The target is a restriction endonuclease type IV Mrr domain-containing protein: MNRSLPESQEHQDLVSMMVRHFEKEGYTAINADIPGMTKPAIIYGTNRNHVPDLTAMKSSTFIILEAETSDTILDDHTTSQWSLFADAARKAGGEFHVVVPKGSRSVAEQRAANLGISIDTIWTPK

The starting antibody Fv (each chain numbered sequentially, with H: and L: marking heavy and light residues, and target residues unprefixed): VH: EVQLVESGGGLVQPGGSLRLSCAASGYDISIARTNWVRQAPGKGLEWMGWIFGGLDLDIYADSVKGRFTFSLDTSKSTAYLQMNSLRAEDTAVYYCARPEERNSLAYWGQGTLVTVSS VL: DIQMTQSPSSLSASVGDRVTITCKASQNINNYLAWYQQKPGKAPKALIYSASSLHSGVPYRFSGSGSGTDFTLTISSLQPEDFATYYCQQVYSLPWTFGQGTKVEIK

Predicted complex (target, then binder):
């Protein structure tokens, strides 16, 4: 498995959409793992380390946001990421958010419930 | 188990400098938001600011901006508060604290006393 | 800056009494309000987050309510270990600010 491969265009489009939305809504300190932006800080886990897709501040609240496509929501990699990011957001006093394609909200909600993970906001495109 | 322990307090003359330490255990200090809060004798709590390695960002209350500096040494799991140009009104117990749910300061150290006096 | 004003500044009460402390914000802070308990010579202890949610291990006799600008901490039946000073804090916008404190004393 080659983990250095670029994320899908759909994944990058979701992250870019959230960057534009957060900028429009007055979020600050926006870092995103997409070309032309400052990447978020790496978060160290027990088994695996992950870089969030997006981090930002809404007023004084820290946000970690992860994007998933419909075909990645159920992956083992997503389990590792969501578990780590939800814990890190909580330790920063902040929130863990996810963005998924239109129609995938229920799958994301069910996955979080199955994993015992609290997601503060699930975003979808209009 | 989450613990924070402040150290480095003591007696210092006006105009002097002092560095406080906040040793953290049970979590990764590099992704936590370490707050500093002080309490003058017989007075209430005053928020001084925080340092957040996750955004490479430090924020200061106006009362200390320009005189105090926060820093992190993640290899030692320790936050530092460098205090310069100390004044009598800086006499206080100094706490470090970490937020958890919804920015609330869930974990506090025991505090370290700084006395600024001739 | 958002100012937080607590009332009363102090009160005397007996074990078993219902105690109410209020906290008023100068601007809307939604529910980004925390409550802390502090005993003499000790660090503050977190009681309430998000205006009404109890931190783990906090007795159920403590409760918080309110949103916007007006908030209340209630102790339903005061116990000997509850004599302390209580602080509210807004954590909505920078700078984060504390109320001036409310001292609860034994009658």
């Amino acid at each position: 498995m080659n983990r250095s491969l670029p994320e899908s265009q759909e994944h990058q489009d979701l992250v870019s959409m959230m960057v534009r939305h957060f900028e429009k809504e007055g979020y600050t300190a926006i870092n995103a793992d997409i070309p032309g932006m400052t990447k978020p800080a790496i978060i160290y886990g027990t088994n695996r380390n992950h870089v969030p897709d997006l981090t930002a501040m809404k007023s004084s609240t820290f946000i970690i946001l992860e994007a998933e496509t419909s075909d990645t929501i159920l992956d083992d990699h997503t389990t590792s990421q969501w578990s780590l990011f939800a814990d890190a957001a909580r330790k920063a006093g902040g929130e863990f958010h996810v963005v998924v394609p239109k129609g995938s909200r229920s799958v994301a909600e069910q996955r979080a419930a199955n994993l015992g993970i609290s997601i503060d906001t699930i975003w979808t495109p209009k | 188990e989450v613990q924070l322990v402040e150290s480095g307090g003591g007696l210092v003359q006006p105009g002097g400098s002092l560095r406080l330490s906040c040793a953290a255990s049970g979590y990764d200090i590099s992704i936590a938001r370490t707050n500093w809060v002080r309490q003058a004798p017989g007075k209430g709590l005053e928020w001084m600011g925080w340092i957040f390695g996750g955004l490479d960002l430090d924020i200061y209350a106006d009362s200390v901006k320009g005189r105090f500096t926060f820093s992190l040494d993640t290899s030692k799991s320790t936050a530092y508060l460098q205090m310069n140009s100390l004044r009598a009104e800086d006499t206080a117990v100094y706490y470090c604290a970490r937020p958890e749910e919804r920015n609330s300061l869930a974990y506090w150290g025991q505090g370290t006393l700084v006395t600024v006096s001739s | 800056d958002i100012q937080m004003t607590q009332s009363p500044s102090s009160l005397s009460a007996s074990v078993g009494d219902r105690v109410t402390i209020t906290c008023k914000a100068s601007q809307n802070i939604n529910n980004y309000l925390a409550w802390y308990q502090q005993k003499p010579g000790k660090a503050p202890k977190a009681l309430i987050y998000s205006a009404s949610s109890l931190h783990s291990g906090v007795p159920y006799r403590f409760s918080g309510s309110g949103s916007g600008t007006d908030f209340t901490l209630t102790i339903s039946s005061l116990q000997p270990e509850d004599f302390a000073t209580y602080y509210c804090q807004q954590v909505y916008s920078l700078p984060w600010t504390f109320g001036q404190g409310t001292k609860v004393e034994i009658k």

All structures and effects on binding are computed, not measured.

Q: Is predicted binding better after H:E101→R and H:S104→Q, both in CDR-H3, or not?

A: Better, yes, and this variant becomes the parent. H:E101 rests against the target's R90, whereas the new arginine only grazes it. Neither serine nor glutamine at H:104 keeps in touch with the target, and H:R102 loses its salt bridge to D120. These contacts do not explain the gain.

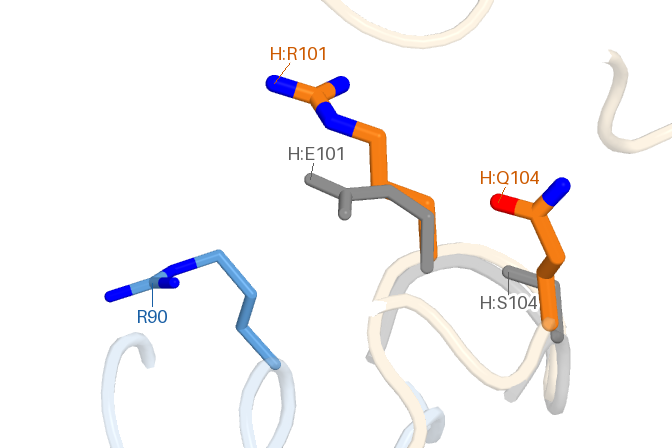
H:E101→R and H:S104→Q are shown with R90, with old side chains gray, new ones orange and the target blue. In every panel, a dashed line is a polar contact in that particular model; the text counts only contacts that most of the models share.

Q: Would you kindly tell me whether H:L55→V with H:N103→T is a predicted gain or loss for binding?

A: Seemingly a large loss, and the variant cannot be placed reliably on the target. In the parent, H:L55 in CDR-H2 lies against M57 and F62, while H:N103 in CDR-H3 hydrogen-bonds to S60 and, backbone to backbone, to G93. Both replacements are shorter and branch nearer the main chain, so either might fail to reach its partners.

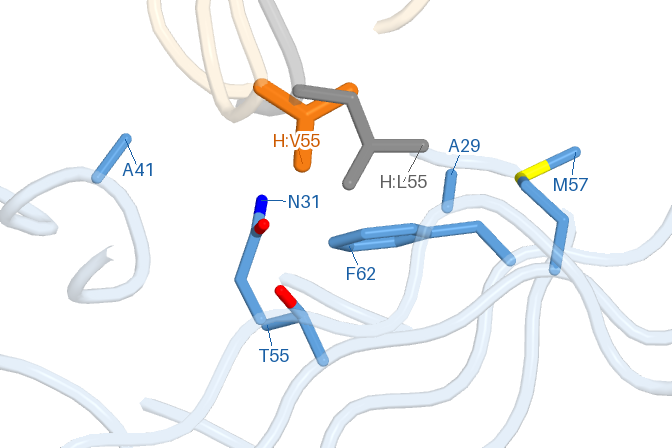
H:L55→V is shown among target residues including A29, M57 and F62.

Q: Rank the CDR-L3 pair L:S93→H and L:W96→Y against the parent: which is expected to bind more strongly?

A: The parent, by far; no dependable binding arrangement emerges for the variant. L:S93 only brushes S59 and S60, but L:W96 both presses on S60 and hydrogen-bonds to it. Tyrosine has a smaller ring and holds its donor elsewhere, making it the likelier cause, though the histidine may contribute.

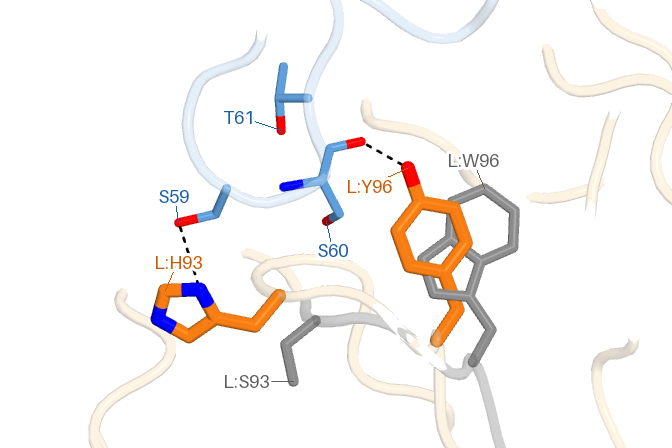
L:W96→Y and L:S93→H appear with S59, S60 and T61.

Q: If the L:L94→D variant were made, would it lose grip on the target?

A: No, its grip is predicted to tighten, and the mutation is kept. The CDR-L3 leucine simply leans on S60, whereas aspartate forms a hydrogen bond with it. A polar partner apparently suits this serine better, even though the backbones of L:V91 and L:Y92 give up their own bonds to it.

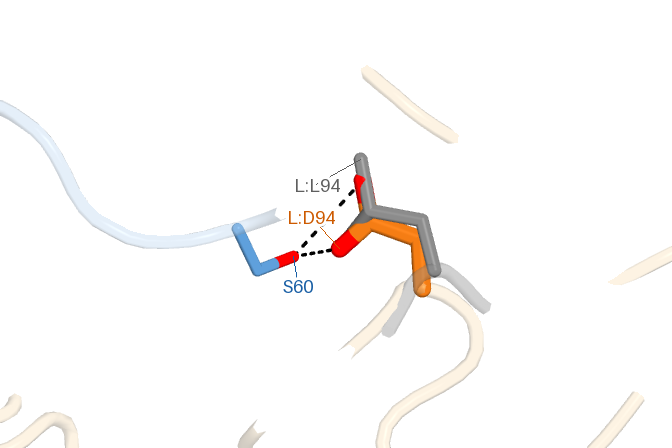
L:L94→D is shown beside S60.

Q: Is binding preserved in the variant carrying H:R98→D and L:V91→T?

A: No, predicted binding is sharply reduced, and the complex becomes uncertain. H:R98 in CDR-H3 lies along K91 in the parent, and L:V91 in CDR-L3 hardly meets S60. Aspartate might seem a natural partner for lysine, but opposite charges help only if the geometry allows. The contacts do not show which mutation does the damage.

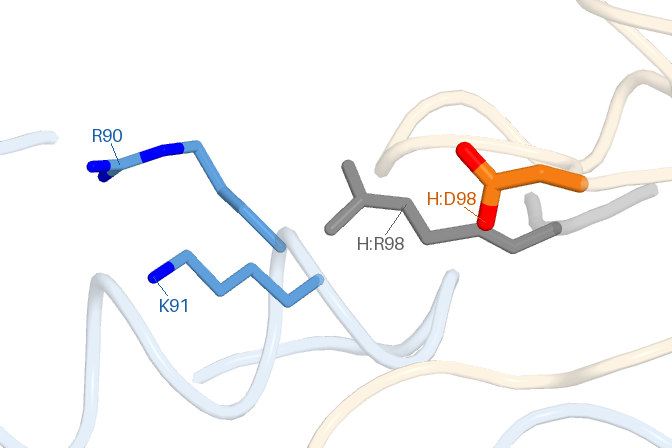
H:R98→D appears with R90 and K91.

Q: Could you tell me whether H:R33→M, in CDR-H1, improves affinity for the target?

A: No, computed affinity drops steeply, leaving no trustworthy placement. The parent's arginine hydrogen-bonds to the backbones of S60 and A92. Methionine retains much of its length but has no side-chain donor, which suggests that this position needs polar bonding as well as bulk.

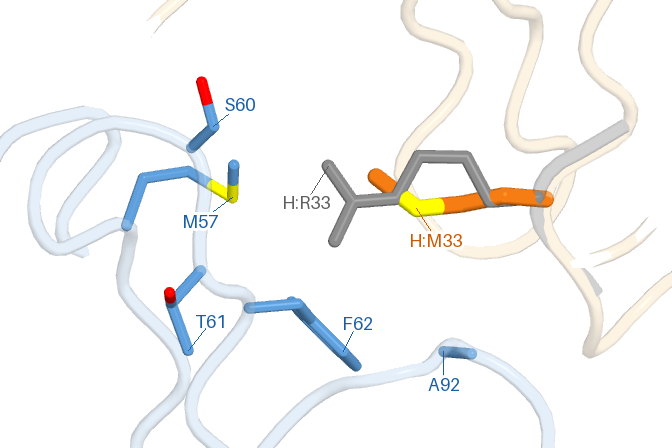
H:R33→M is shown with M57, S60, T61, F62 and A92.

Q: Is modelled binding better after H:I31→V and H:G54→L, or not?

A: Better, yes, and both pass into the parent. In CDR-H1, valine keeps the isoleucine's contact with A88 and adds K91. In CDR-H2, glycine scarcely reaches A41, whereas leucine settles against I43 and F62. Covering that hydrophobic patch is a plausible source of the gain, although neither mutation is tested alone.

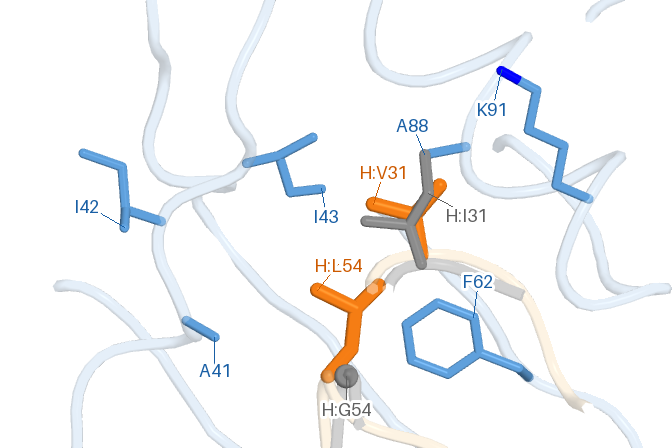
H:I31→V and H:G54→L appear with target residues including A41, I43, F62, A88 and K91.

Q: In your view, is L:Y32→W in CDR-L1 a gain or a loss for binding?

A: Seemingly neither; the prediction is a wash, and the parent stays. Tyrosine skims T61 and E95, while the larger tryptophan sits firmly against T61. That closer contact brings no clear benefit by itself.

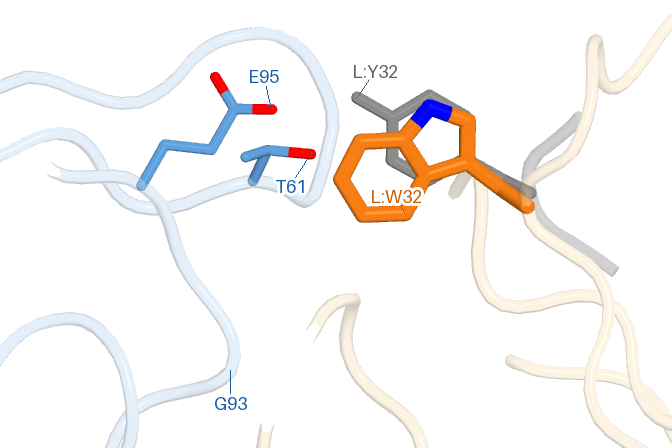
L:Y32→W is shown with T61, G93 and E95.

Q: Rank the combination of H:A32→V, H:R102→G and L:Y32→W against the parent: which binds more strongly?

A: The parent is predicted to bind much more strongly. Valine at H:32 in CDR-H1 touches K91 as alanine does, and L:W32 lies against T61 and E95. Glycine at H:102, however, gives up the arginine's salt bridge to E95 and only grazes G93. Despite some new contacts elsewhere, H:R33 loses a hydrogen bond to S60, H:V31 its packing with K91, and H:E100 its packing with R90. Since the tryptophan alone is neutral, the glycine is a reasonable suspect: it removes a charge pair and may loosen CDR-H3.

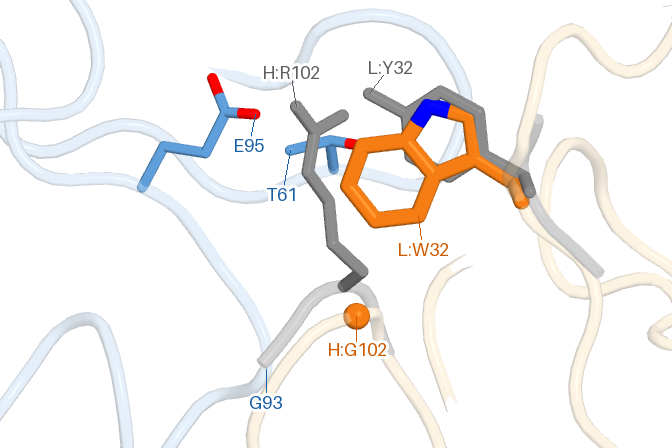
L:Y32→W and H:R102→G appear with T61, G93 and E95.

Q: If a variant with H:R98→Y and L:Y32→F were made, would it lose grip?

A: No, its modelled grip stays about the same, and neither mutation is kept. H:R98 contacts K91 but also sits near the like charge of R90, while tyrosine makes no lasting contact. Lost packing and relieved repulsion may cancel. At L:32, phenylalanine keeps the faint touch on T61 but not on E95, so the hydroxyl seems dispensable.

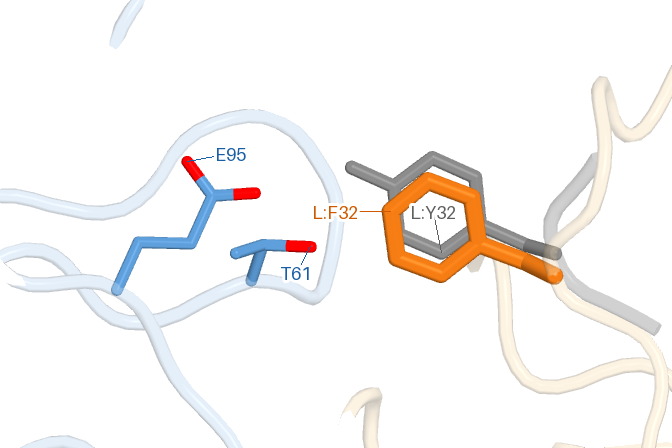
L:Y32→F is shown with T61 and E95.

Q: Is binding preserved with H:A32→V, H:E100→Y and L:Y32→W together?

A: Preserved and improved, by prediction, so this becomes the parent. H:E100 in CDR-H3 packs against R90 and forms a salt bridge with it. Tyrosine exchanges the bridge for a hydrogen bond and lies against both R90 and K91, whose long aliphatic stems can suit an aromatic ring. The H:32 contact moves from K91 to A92, and L:W32 covers T61 and E95.

Nearby, H:R98 and H:R101 gain hydrogen bonds to the backbones of K91 and R90 respectively, while H:V31 lets go of K91, and H:R33 and H:F52 of A92. The same valine and tryptophan fare badly alongside H:R102→G, so they are not harmful in every setting. The tyrosine plausibly helps here, but its share is not isolated.

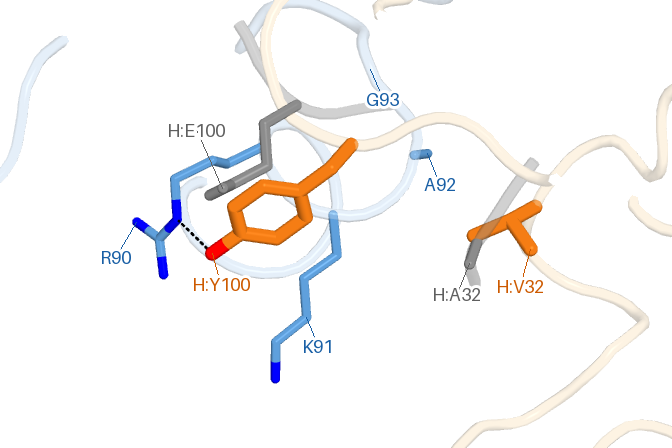
H:E100→Y and H:A32→V appear with R90, K91, A92 and G93.

Q: Could you tell me whether H:Y100→T with L:W96→Y improves affinity?

A: No, expected affinity falls greatly, with no convincing docked arrangement. Threonine is probably too short to span R90 and K91 as H:Y100 does, and replacing L:W96 puts its hydrogen bond and packing with S60 at risk. Both variants containing L:W96→Y fare very poorly, though each carries another mutation.

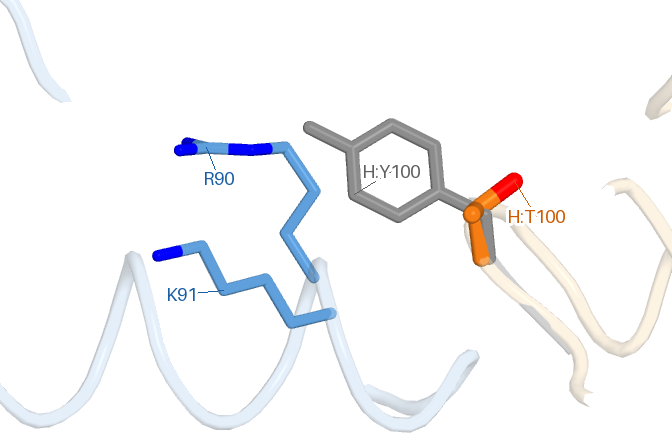
H:Y100→T is shown with R90 and K91, with the variant overlaid on the parent's pose.

Q: Is computed binding better after H:R98→T, H:Y100→N and L:D94→S, or not?

A: It is far worse, and the variant's position on the target is unresolved. All three parent residues make hydrogen bonds: H:R98 to the K91 backbone, H:Y100 to R90 and L:D94 to S60. The replacements remain polar but are smaller, so they may lack the reach, and the aromatic surface is gone too. No single mutation can be blamed.

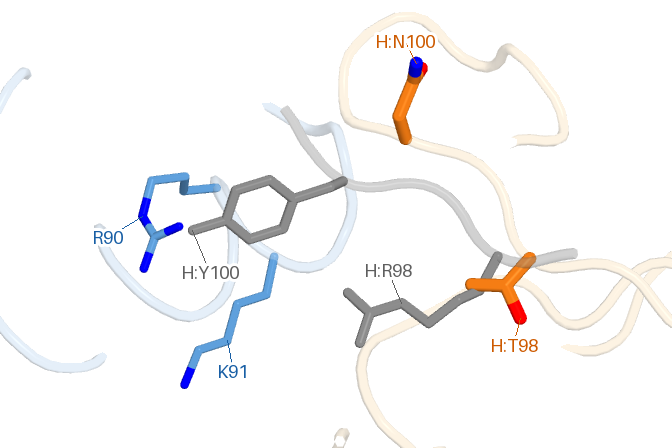
H:Y100→N and H:R98→T appear with R90 and K91.

Q: Would you say H:R33→T is a gain or a loss for predicted binding?

A: Seemingly a loss. Arginine hydrogen-bonds to both the backbone and side chain of S60, whereas threonine holds no stable contact. L:D94 trades its bond to S60 for one involving backbone, and new contacts from H:P99 to A92 and H:R102 to G93 apparently do not compensate. Together with the methionine result, this suggests that H:33 needs both length and hydrogen-bond donors.

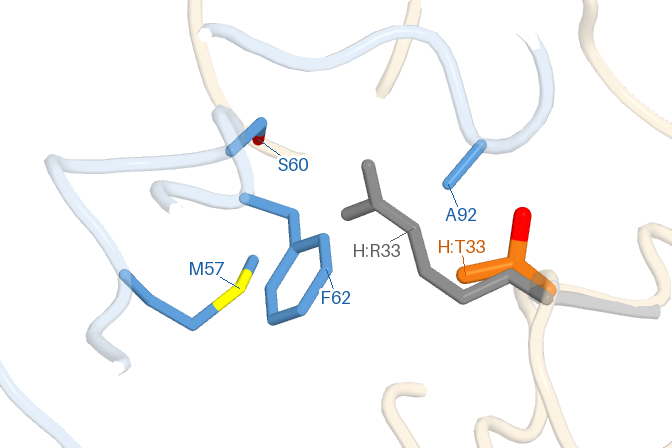
H:R33→T is shown with M57, S60, F62 and A92.

Q: Rank the variant with H:L55→F, H:N103→S and L:S93→Y against the parent: which is modelled to bind more strongly?

A: The parent, by a wide margin; the variant finds no reliable fit. Phenylalanine may crowd the spot where H:L55 meets M57 and F62, and serine may fall short of the S60 backbone that H:N103 reaches. Tyrosine adds considerable bulk where L:S93 just brushes S59 and S60. Any of these could be responsible.

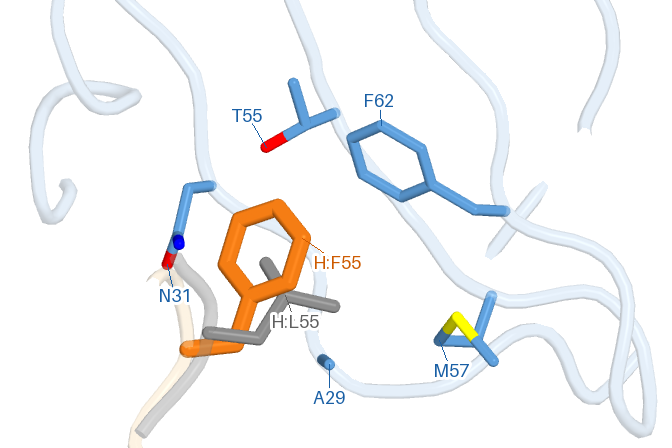
H:L55→F is overlaid on the parent's pose, with target residues including T55, M57 and F62.

The best design overall carries H:I31→V, H:A32→V, H:G54→L, H:E100→Y, H:E101→R, H:S104→Q, L:Y32→W and L:L94→D. It has a confidently modelled interface and is predicted to bind far better than the starting Fv.

Its sequence is: VH: EVQLVESGGGLVQPGGSLRLSCAASGYDISVVRTNWVRQAPGKGLEWMGWIFGLLDLDIYADSVKGRFTFSLDTSKSTAYLQMNSLRAEDTAVYYCARPYRRNQLAYWGQGTLVTVSS VL: DIQMTQSPSSLSASVGDRVTITCKASQNINNWLAWYQQKPGKAPKALIYSASSLHSGVPYRFSGSGSGTDFTLTISSLQPEDFATYYCQQVYSDPWTFGQGTKVEIK

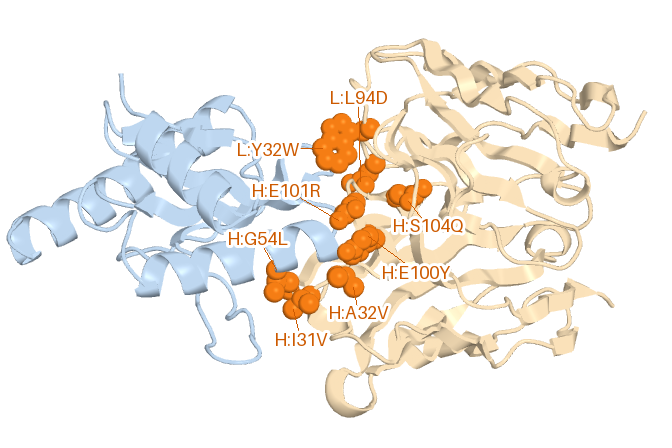
The whole final complex shows the target in pale blue and the binder in pale orange, with side chains that differ from the start as orange spheres.

The predictions favor a binder that surrounds the target's S60 with hydrogen-bonding partners: arginine at H:33, asparagine at H:103, aspartate at L:94 and tryptophan at L:96. The evidence is clearest for H:33 and L:94, which are tested singly. Beside this polar cluster, they favor hydrophobic cover for A41, M57 and F62, supplied by leucines at H:54 and H:55 with H:W50 and H:F52.

Along R90, K91 and A92, the preferred combination has tyrosine at H:100 and valine at H:32, while a positive H:R102 pairs with E95 and D120. L:32 accepts several aromatic side chains, and H:98 tolerates tyrosine in the pairing tried.

The predictions argue against replacing H:R33 with a short or nonpolar residue. With less certainty, because the mutations come in groups, they also disfavor glycine at H:102, tyrosine at L:96, bulky rings at L:93, resizing H:L55, and shortening the side chains at H:98, H:100 or H:103.